The nanobody covers an exposed β-strand on its target, a bacterial dinitrogenase iron-molybdenum cofactor biosynthesis domain-containing protein. The strand is hydrophobic in the middle and has charged residues toward both ends, with a neighboring strand and a helix close by.

Target sequence: MKILITTQRDFIAQRFDLTAEVVIVTVENGEPVGKPRAIIMDRPSPEDLCNMIIEENIATVICGGIEDRHYQFLTWKKIQVIDYVIGDYESALKKAIAGKLSPGDLLPLTRSDLSL

Starting nanobody (VHH) sequence: EVQLLESGGGEVQPGGSLRLSCAASGFTFSDYIMSWYRQAPGKQREWVSTITSSGSTYYAESVKGRFTISRDNAKNTLYLQMSSLRAEDTAVYYCAKAKITYVVDLDDPEDYDYWGQGTLVTVKP

Folding the sequences together gives this model.
């Protein structure tokens, strides 16, 4: 199955509608397989992003905030949407593969980002 | 006819700098996402850097902080400023044009429809 993560550098993009960069990972038998694919769009377009999600056969989308119309479109297409996730995307991916990522999760920051 | 002509390659000492250029013709340069790839002897072609038509830039982890991609749309020219060069940067460098204007898989050569013939960069031991 394929997981798509909306990204900005090392982090989950805060807004689905302003996303210009995604990472696609193929997962088999509970493990990532192959090289992660970094896909960029010249301009943010949530409509084009939704079309890419369909064309790439994405099973699960990990993102930040998403407008209700796009959320409803993706879930109507039987795509799992885990939204309002904040933090680094690699931690989100690990939790998603383990079946433990939930909407609204706040993920651990890198040591350079820790204030506590 | 689409043409991409790289120049600026050569021999350089470790820690040195080079600026590569790619002169483009035969298409509306300013509309397209453009990339640099490289191929070391005996290795597969690997992605180096990408610049969008809007000017957003992306870099392979191995070159971040050392290489800067830029474009001059008035001159139809793509650039790669390379600094702090290392032996592992020795390769033929290729300019590549994305097939379509609005999206590219950064590390998928099939998303590019035209390539230059390459310019050799050699970092001396």

All structures and outcomes here are computed predictions, and none has been checked by experiment. Residues are numbered sequentially along each chain, without an antibody numbering scheme.

In the starting model, the binder's CDR3 lies along the strand, with Tyr102, Val104 and Leu106 making main-chain hydrogen bonds to target Asp42, Ile40 and Ala38, respectively. CDR1 and CDR2 gather around target Asp42, while binder Asp105 and Asp107 form salt bridges with target Arg37 and Lys35. Each design is compared with the parent sequence, meaning the best one up to that point.

## Design 1: I33L

Binding to the target under I33L is predicted to be impaired. Ile33, in the binder's CDR1, rests against target Asp42, and with leucine there the binder cannot be placed reliably. The two side chains are isomers, so shape is probably what matters.

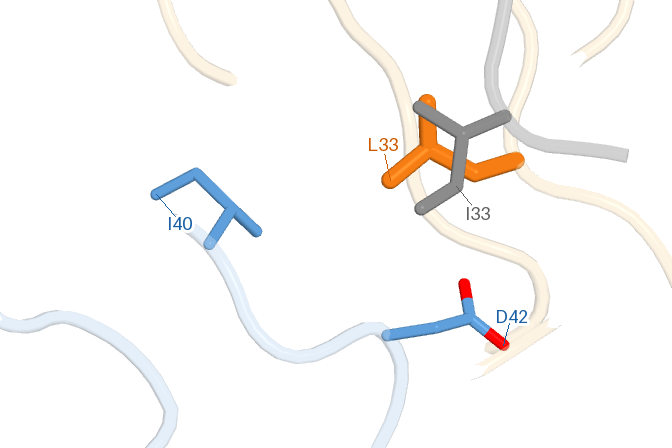
The I33L edit beside target Ile40 and Asp42, with the old side chain in gray, the new one in orange and target residues in blue. Throughout, dashed lines are the polar contacts of just the one model drawn; the text follows the consensus of the predictions, so the two can differ.

## Design 2: S53K

For predicted binding, S53K is detrimental. Ser53, in the binder's CDR2, hydrogen-bonds to target Asp42 through both its backbone and its side chain. Lysine might seem a natural partner for that carboxylate, but the variant has no well-defined binding mode. A long, flexible side chain is probably a poor substitute for a hydroxyl held close to the backbone.

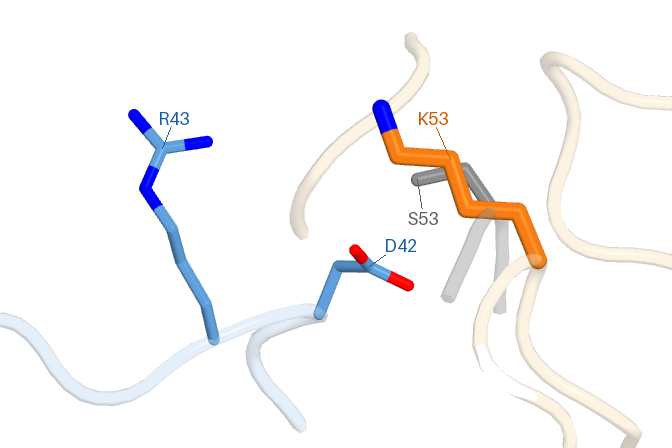
The S53K edit with target Asp42 and Arg43.

## Design 3: T101N

In the model, the T101N variant looks like neither a better nor a worse binder than the parent sequence. Thr101 in CDR3 only grazes target Asp42, whereas Asn101 makes a main-chain hydrogen bond with it. Binder Ser53, Ser54 and Tyr58 also gain hydrogen bonds to target Arg43, Asp42 and Glu21, respectively.

In exchange, binder Tyr102 and Val104 lose their main-chain bonds to the target, and Asp105 comes away from target Ile39. Gains and losses appear to cancel, and the edit is not kept.

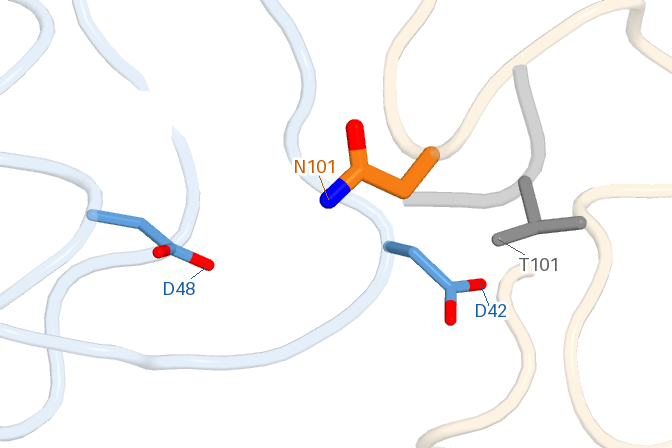
The T101N edit with target Asp42 and Asp48.

## Design 4: S53L

Were the binder to take on S53L, the expected result would be a large loss of binding. Leucine removes the hydroxyl that bonds to target Asp42, and no dependable complex emerges. The likely problem is nonpolar bulk beside a carboxylate that needs polar partners.

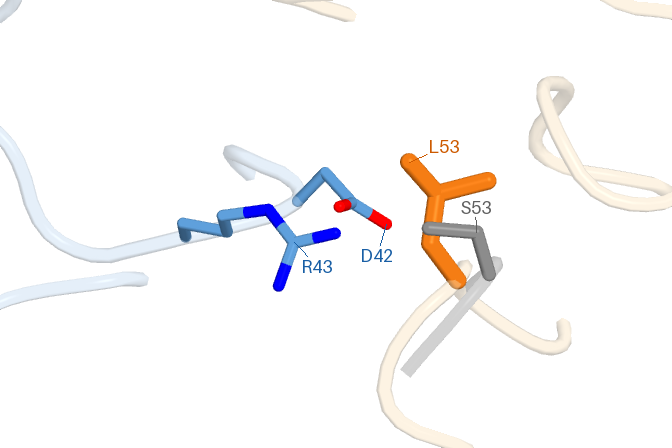
The S53L variant laid onto the parent's pose, near target Asp42 and Arg43.

## Design 5: D105W

The modelled complex with the binder bearing D105W is likely looser than with the parent sequence. Asp105 in CDR3 pairs with the positive charge of target Arg37 and touches target Ile39. Tryptophan cannot form that salt bridge and needs much more room. The variant's position on the target is uncertain, so lost charge and added bulk both remain possible causes.

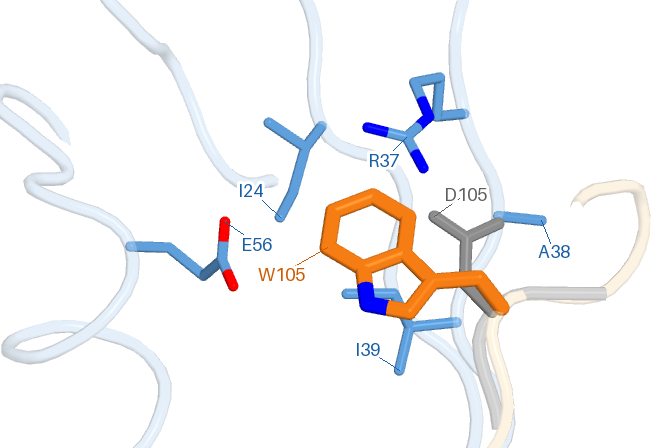
The D105W edit among target Ile24, Arg37, Ala38, Ile39 and Glu56.

## Design 6: S53R

With S53R, this binder is predicted to grip the target worse. As with lysine, serine's close hydrogen bonding to target Asp42 gives way to a complex too uncertain to interpret. Both basic residues cost less than leucine, which suggests that a favorable charge partly offsets a poor fit.

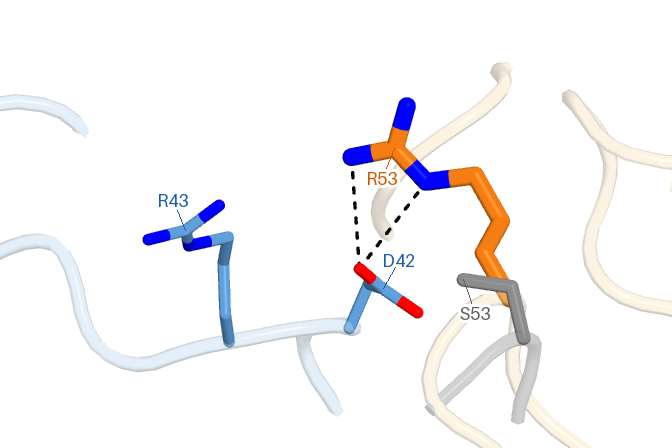
The S53R edit next to target Asp42 and Arg43.

## Design 7: I33W

Under I33W, computed binding is severely impaired. A large indole replaces the CDR1 isoleucine that leans on target Asp42, and the model finds no convincing placement for the binder. Taken with I33L, this suggests a confined space that is sensitive to shape and more so to volume.

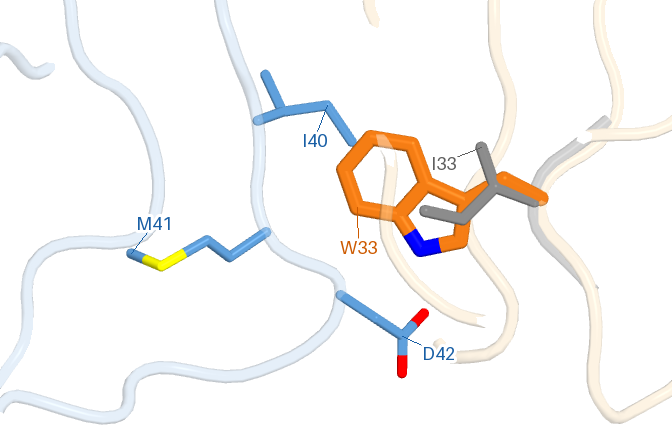
The I33W variant superimposed on the parent's pose, with target Ile40, Met41 and Asp42.

## Design 8: L106D

For binding to the target, L106D is predicted to be strongly detrimental. Besides its main-chain bond, Leu106 in CDR3 covers target Ala38 and Ile40 with its side chain. The aspartate variant gives no trustworthy structure, but burying a charge against these nonpolar residues would plausibly cost hydration and return little.

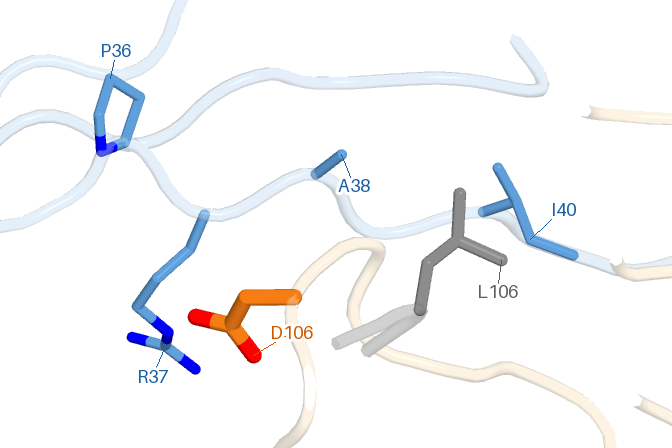
The L106D variant laid onto the parent's pose, beside target Pro36, Arg37, Ala38 and Ile40.

## Design 9: L106I

The L106I variant looks, by prediction, like a far better binder than the parent sequence. Ile106 keeps leucine's main-chain bond to target Ala38 and its packing against Ala38 and Ile40. Elsewhere, binder Thr50 now meets target Ile40 and binder Asp107 settles against target Arg37, although binder Glu61 comes near the like charge of target Asp10.

The contacts at position 106 do not explain so large a gain. One possibility is that β-branched isoleucine favors the extended backbone needed for strand pairing. L106I is carried forward into the parent sequence.

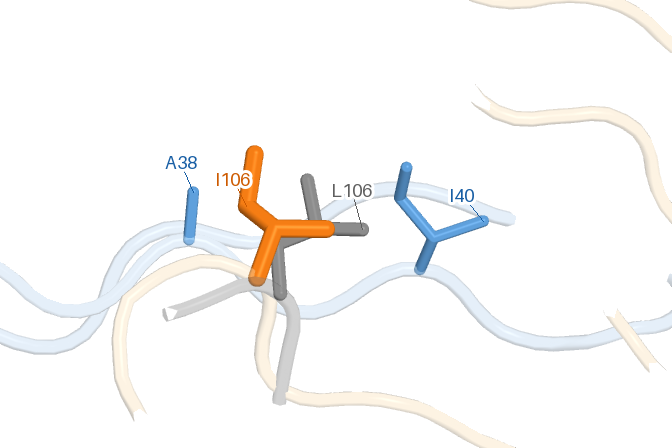
The L106I edit against target Ala38 and Ile40.

## Design 10: Y102N

Were the binder to take on Y102N, the predicted result would be a loss of binding. Tyrosine and asparagine make the same main-chain hydrogen bond from CDR3 to target Asp42, so the contacts offer no explanation. The parent sequence is unchanged.

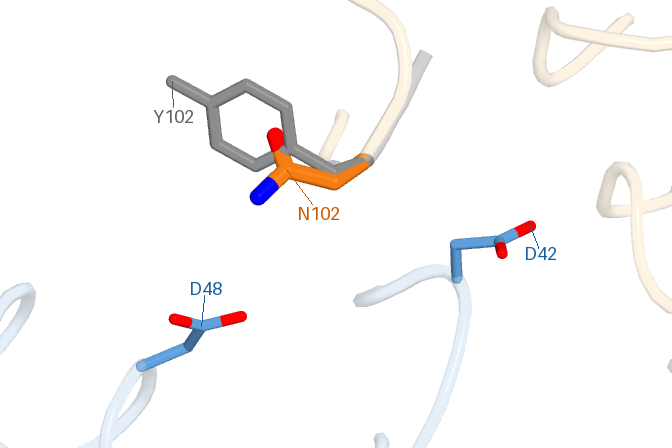
The Y102N edit with target Asp42 and Asp48.

## Design 11: V103Y

The computed complex with the binder bearing V103Y is likely tighter than with the parent sequence. Val103 in CDR3 touches only target Met41. Tyr103 spreads across target Ile39 and Met41, reaches Met52 on the helix and hydrogen-bonds to target Glu56. The ring seems to cover a hydrophobic patch that valine is too short to span.

Binder Tyr102 also gains packing against target Asp48 and a hydrogen bond to target Glu55. Binder Asp105 now lies against target Arg37, and binder Glu61 is no longer close to target Asp10. V103Y joins L106I in the parent sequence.

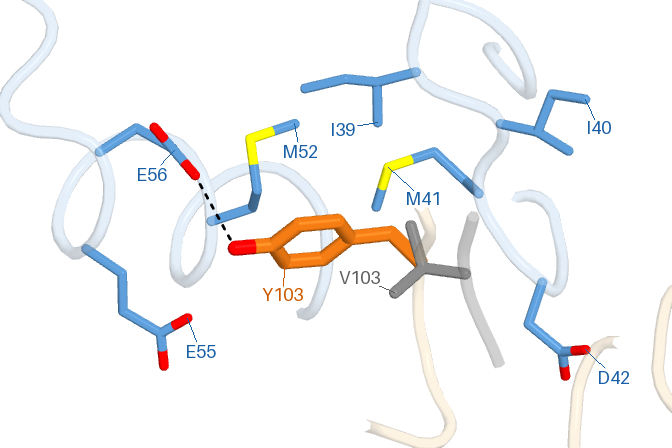
The V103Y edit among target residues including Ile39, Met41, Met52 and Glu56.

## Design 12: Y58L

With Y58L, this binder is expected to hold the target less well. In the current parent sequence, Tyr58 of CDR2 lies across target Glu21 and Ile40. Leucine keeps only the Ile40 contact, and binder Thr50 loses its own contact with that residue. The smaller side chain apparently cannot cover the same surface as the flat ring.

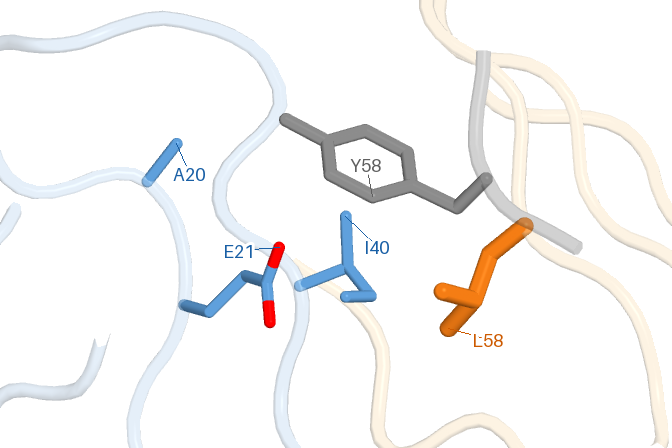
The Y58L edit with target Ala20, Glu21 and Ile40.

## Design 13: Y102F

Under Y102F, predicted binding is preserved. Phe102 keeps the main-chain bond to target Asp42 but gives up the hydrogen bond to target Glu55 and the packing against Asp48. Binder Tyr103 also loses its bond to target Glu56. These contacts seem to contribute little, perhaps because water serves the glutamates equally well. The edit is not kept.

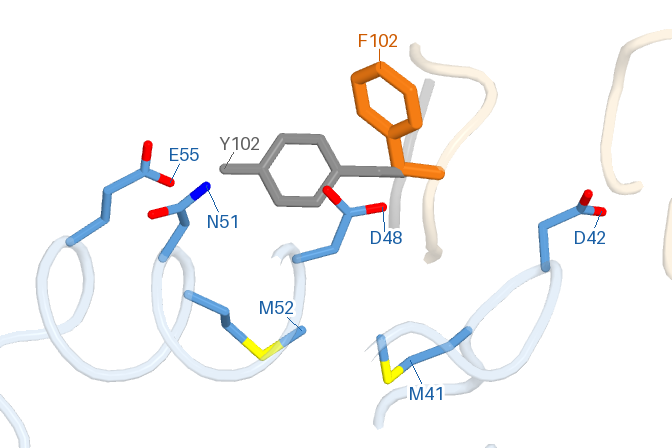
The Y102F edit near target residues including Asp42, Asp48 and Glu55.

## Design 14: Y58N

For modelled binding, Y58N is detrimental. Binder Asn58 still touches target Ile40 and replaces tyrosine's packing against target Glu21 with a hydrogen bond. Since a polar and a nonpolar replacement both fall short, the breadth of the aromatic ring is probably what counts, and Tyr58 stays.

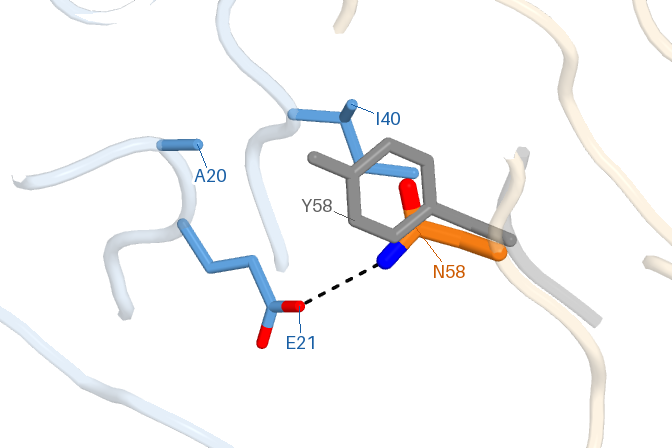
The Y58N edit beside target Ala20, Glu21 and Ile40.

## Design 15: Y102N alongside Tyr103

The Y102N variant, now made with Tyr103 present, looks like a better binder than the parent sequence in the model. Asn102 retains the main-chain bond to target Asp42 and the packing against Asp48, and it adds a hydrogen bond to Asp48. The binder's bonds to target Glu55 and Glu56 disappear, as they do at no apparent cost with Y102F.

The same edit is unfavorable in design 10, where the only difference in sequence is valine at position 103. Tyr103 may hold the loop against the helix, bringing the short asparagine within reach of target Asp48. This time Y102N is carried forward.

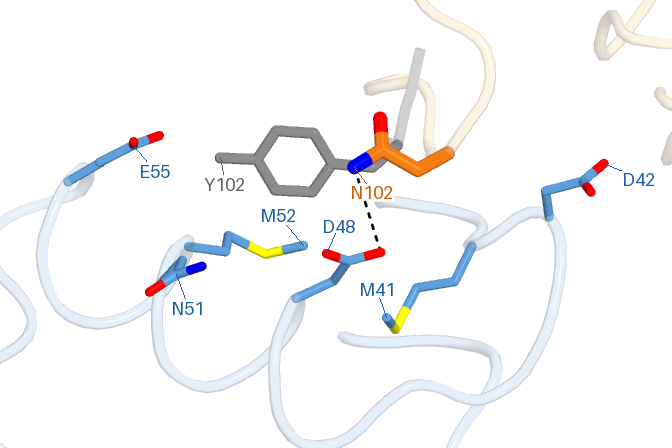
The Y102N edit near target residues including Asp42, Asp48, Met52 and Glu55.

## Design 16: S53Y

Were the binder to take on S53Y, the computed result would be a large loss of binding. Ser53 by now hydrogen-bonds to target Arg43 as well as Asp42. Tyrosine keeps the backbone bond to Asp42 and a bond to Arg43, and binder Ser54 gains one to the Asp42 backbone. However, the new side chain merely rests against Asp42, where serine's hydroxyl bonds to it. That loss and the added bulk probably explain the drop, in line with the other replacements here, and Ser53 stays.

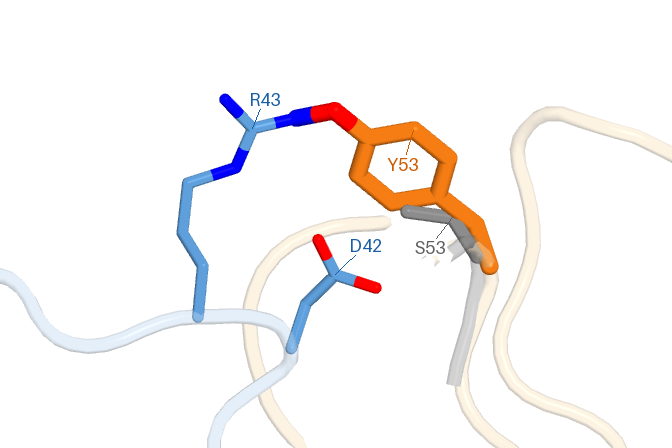
The S53Y edit with target Asp42 and Arg43.

## What the target wants from a binder

The best sequence overall is design 15, which carries Y102N, V103Y and L106I. It is predicted to bind far better than the starting nanobody, and its interface is modelled with confidence.

Final sequence: EVQLLESGGGEVQPGGSLRLSCAASGFTFSDYIMSWYRQAPGKQREWVSTITSSGSTYYAESVKGRFTISRDNAKNTLYLQMSSLRAEDTAVYYCAKAKITNYVDIDDPEDYDYWGQGTLVTVKP

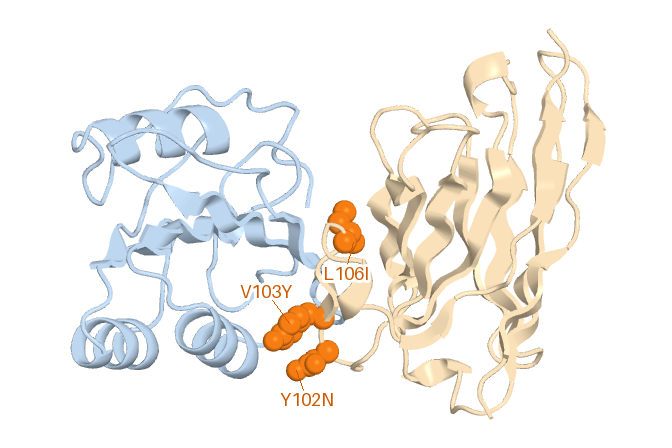
The whole final complex, with the target in pale blue, the binder in pale orange and the side chains that differ from the start as orange spheres.

The predictions favor a CDR3 that pairs its backbone with the target from Ala38 to Asp42 and covers the nonpolar surface on both sides of that strand. On one side, isoleucine at binder position 106 sits over target Ala38 and Ile40, with the ring of binder Tyr58 spanning target Ile40 and Glu21. On the other, tyrosine at position 103 reaches target Ile39, Met41 and Met52. Asparagine is preferred at binder position 102 only once that tyrosine is present.

At the ends of the strand, the models favor an acidic residue at binder position 105 facing target Arg37, and a close fit around target Asp42 from the binder's β-branched Ile33 and small, polar Ser53. They disfavor larger side chains at binder position 53, even positively charged ones, along with leucine or tryptophan at 33, tryptophan at 105, smaller nonaromatic residues at 58 and a negative charge at 106.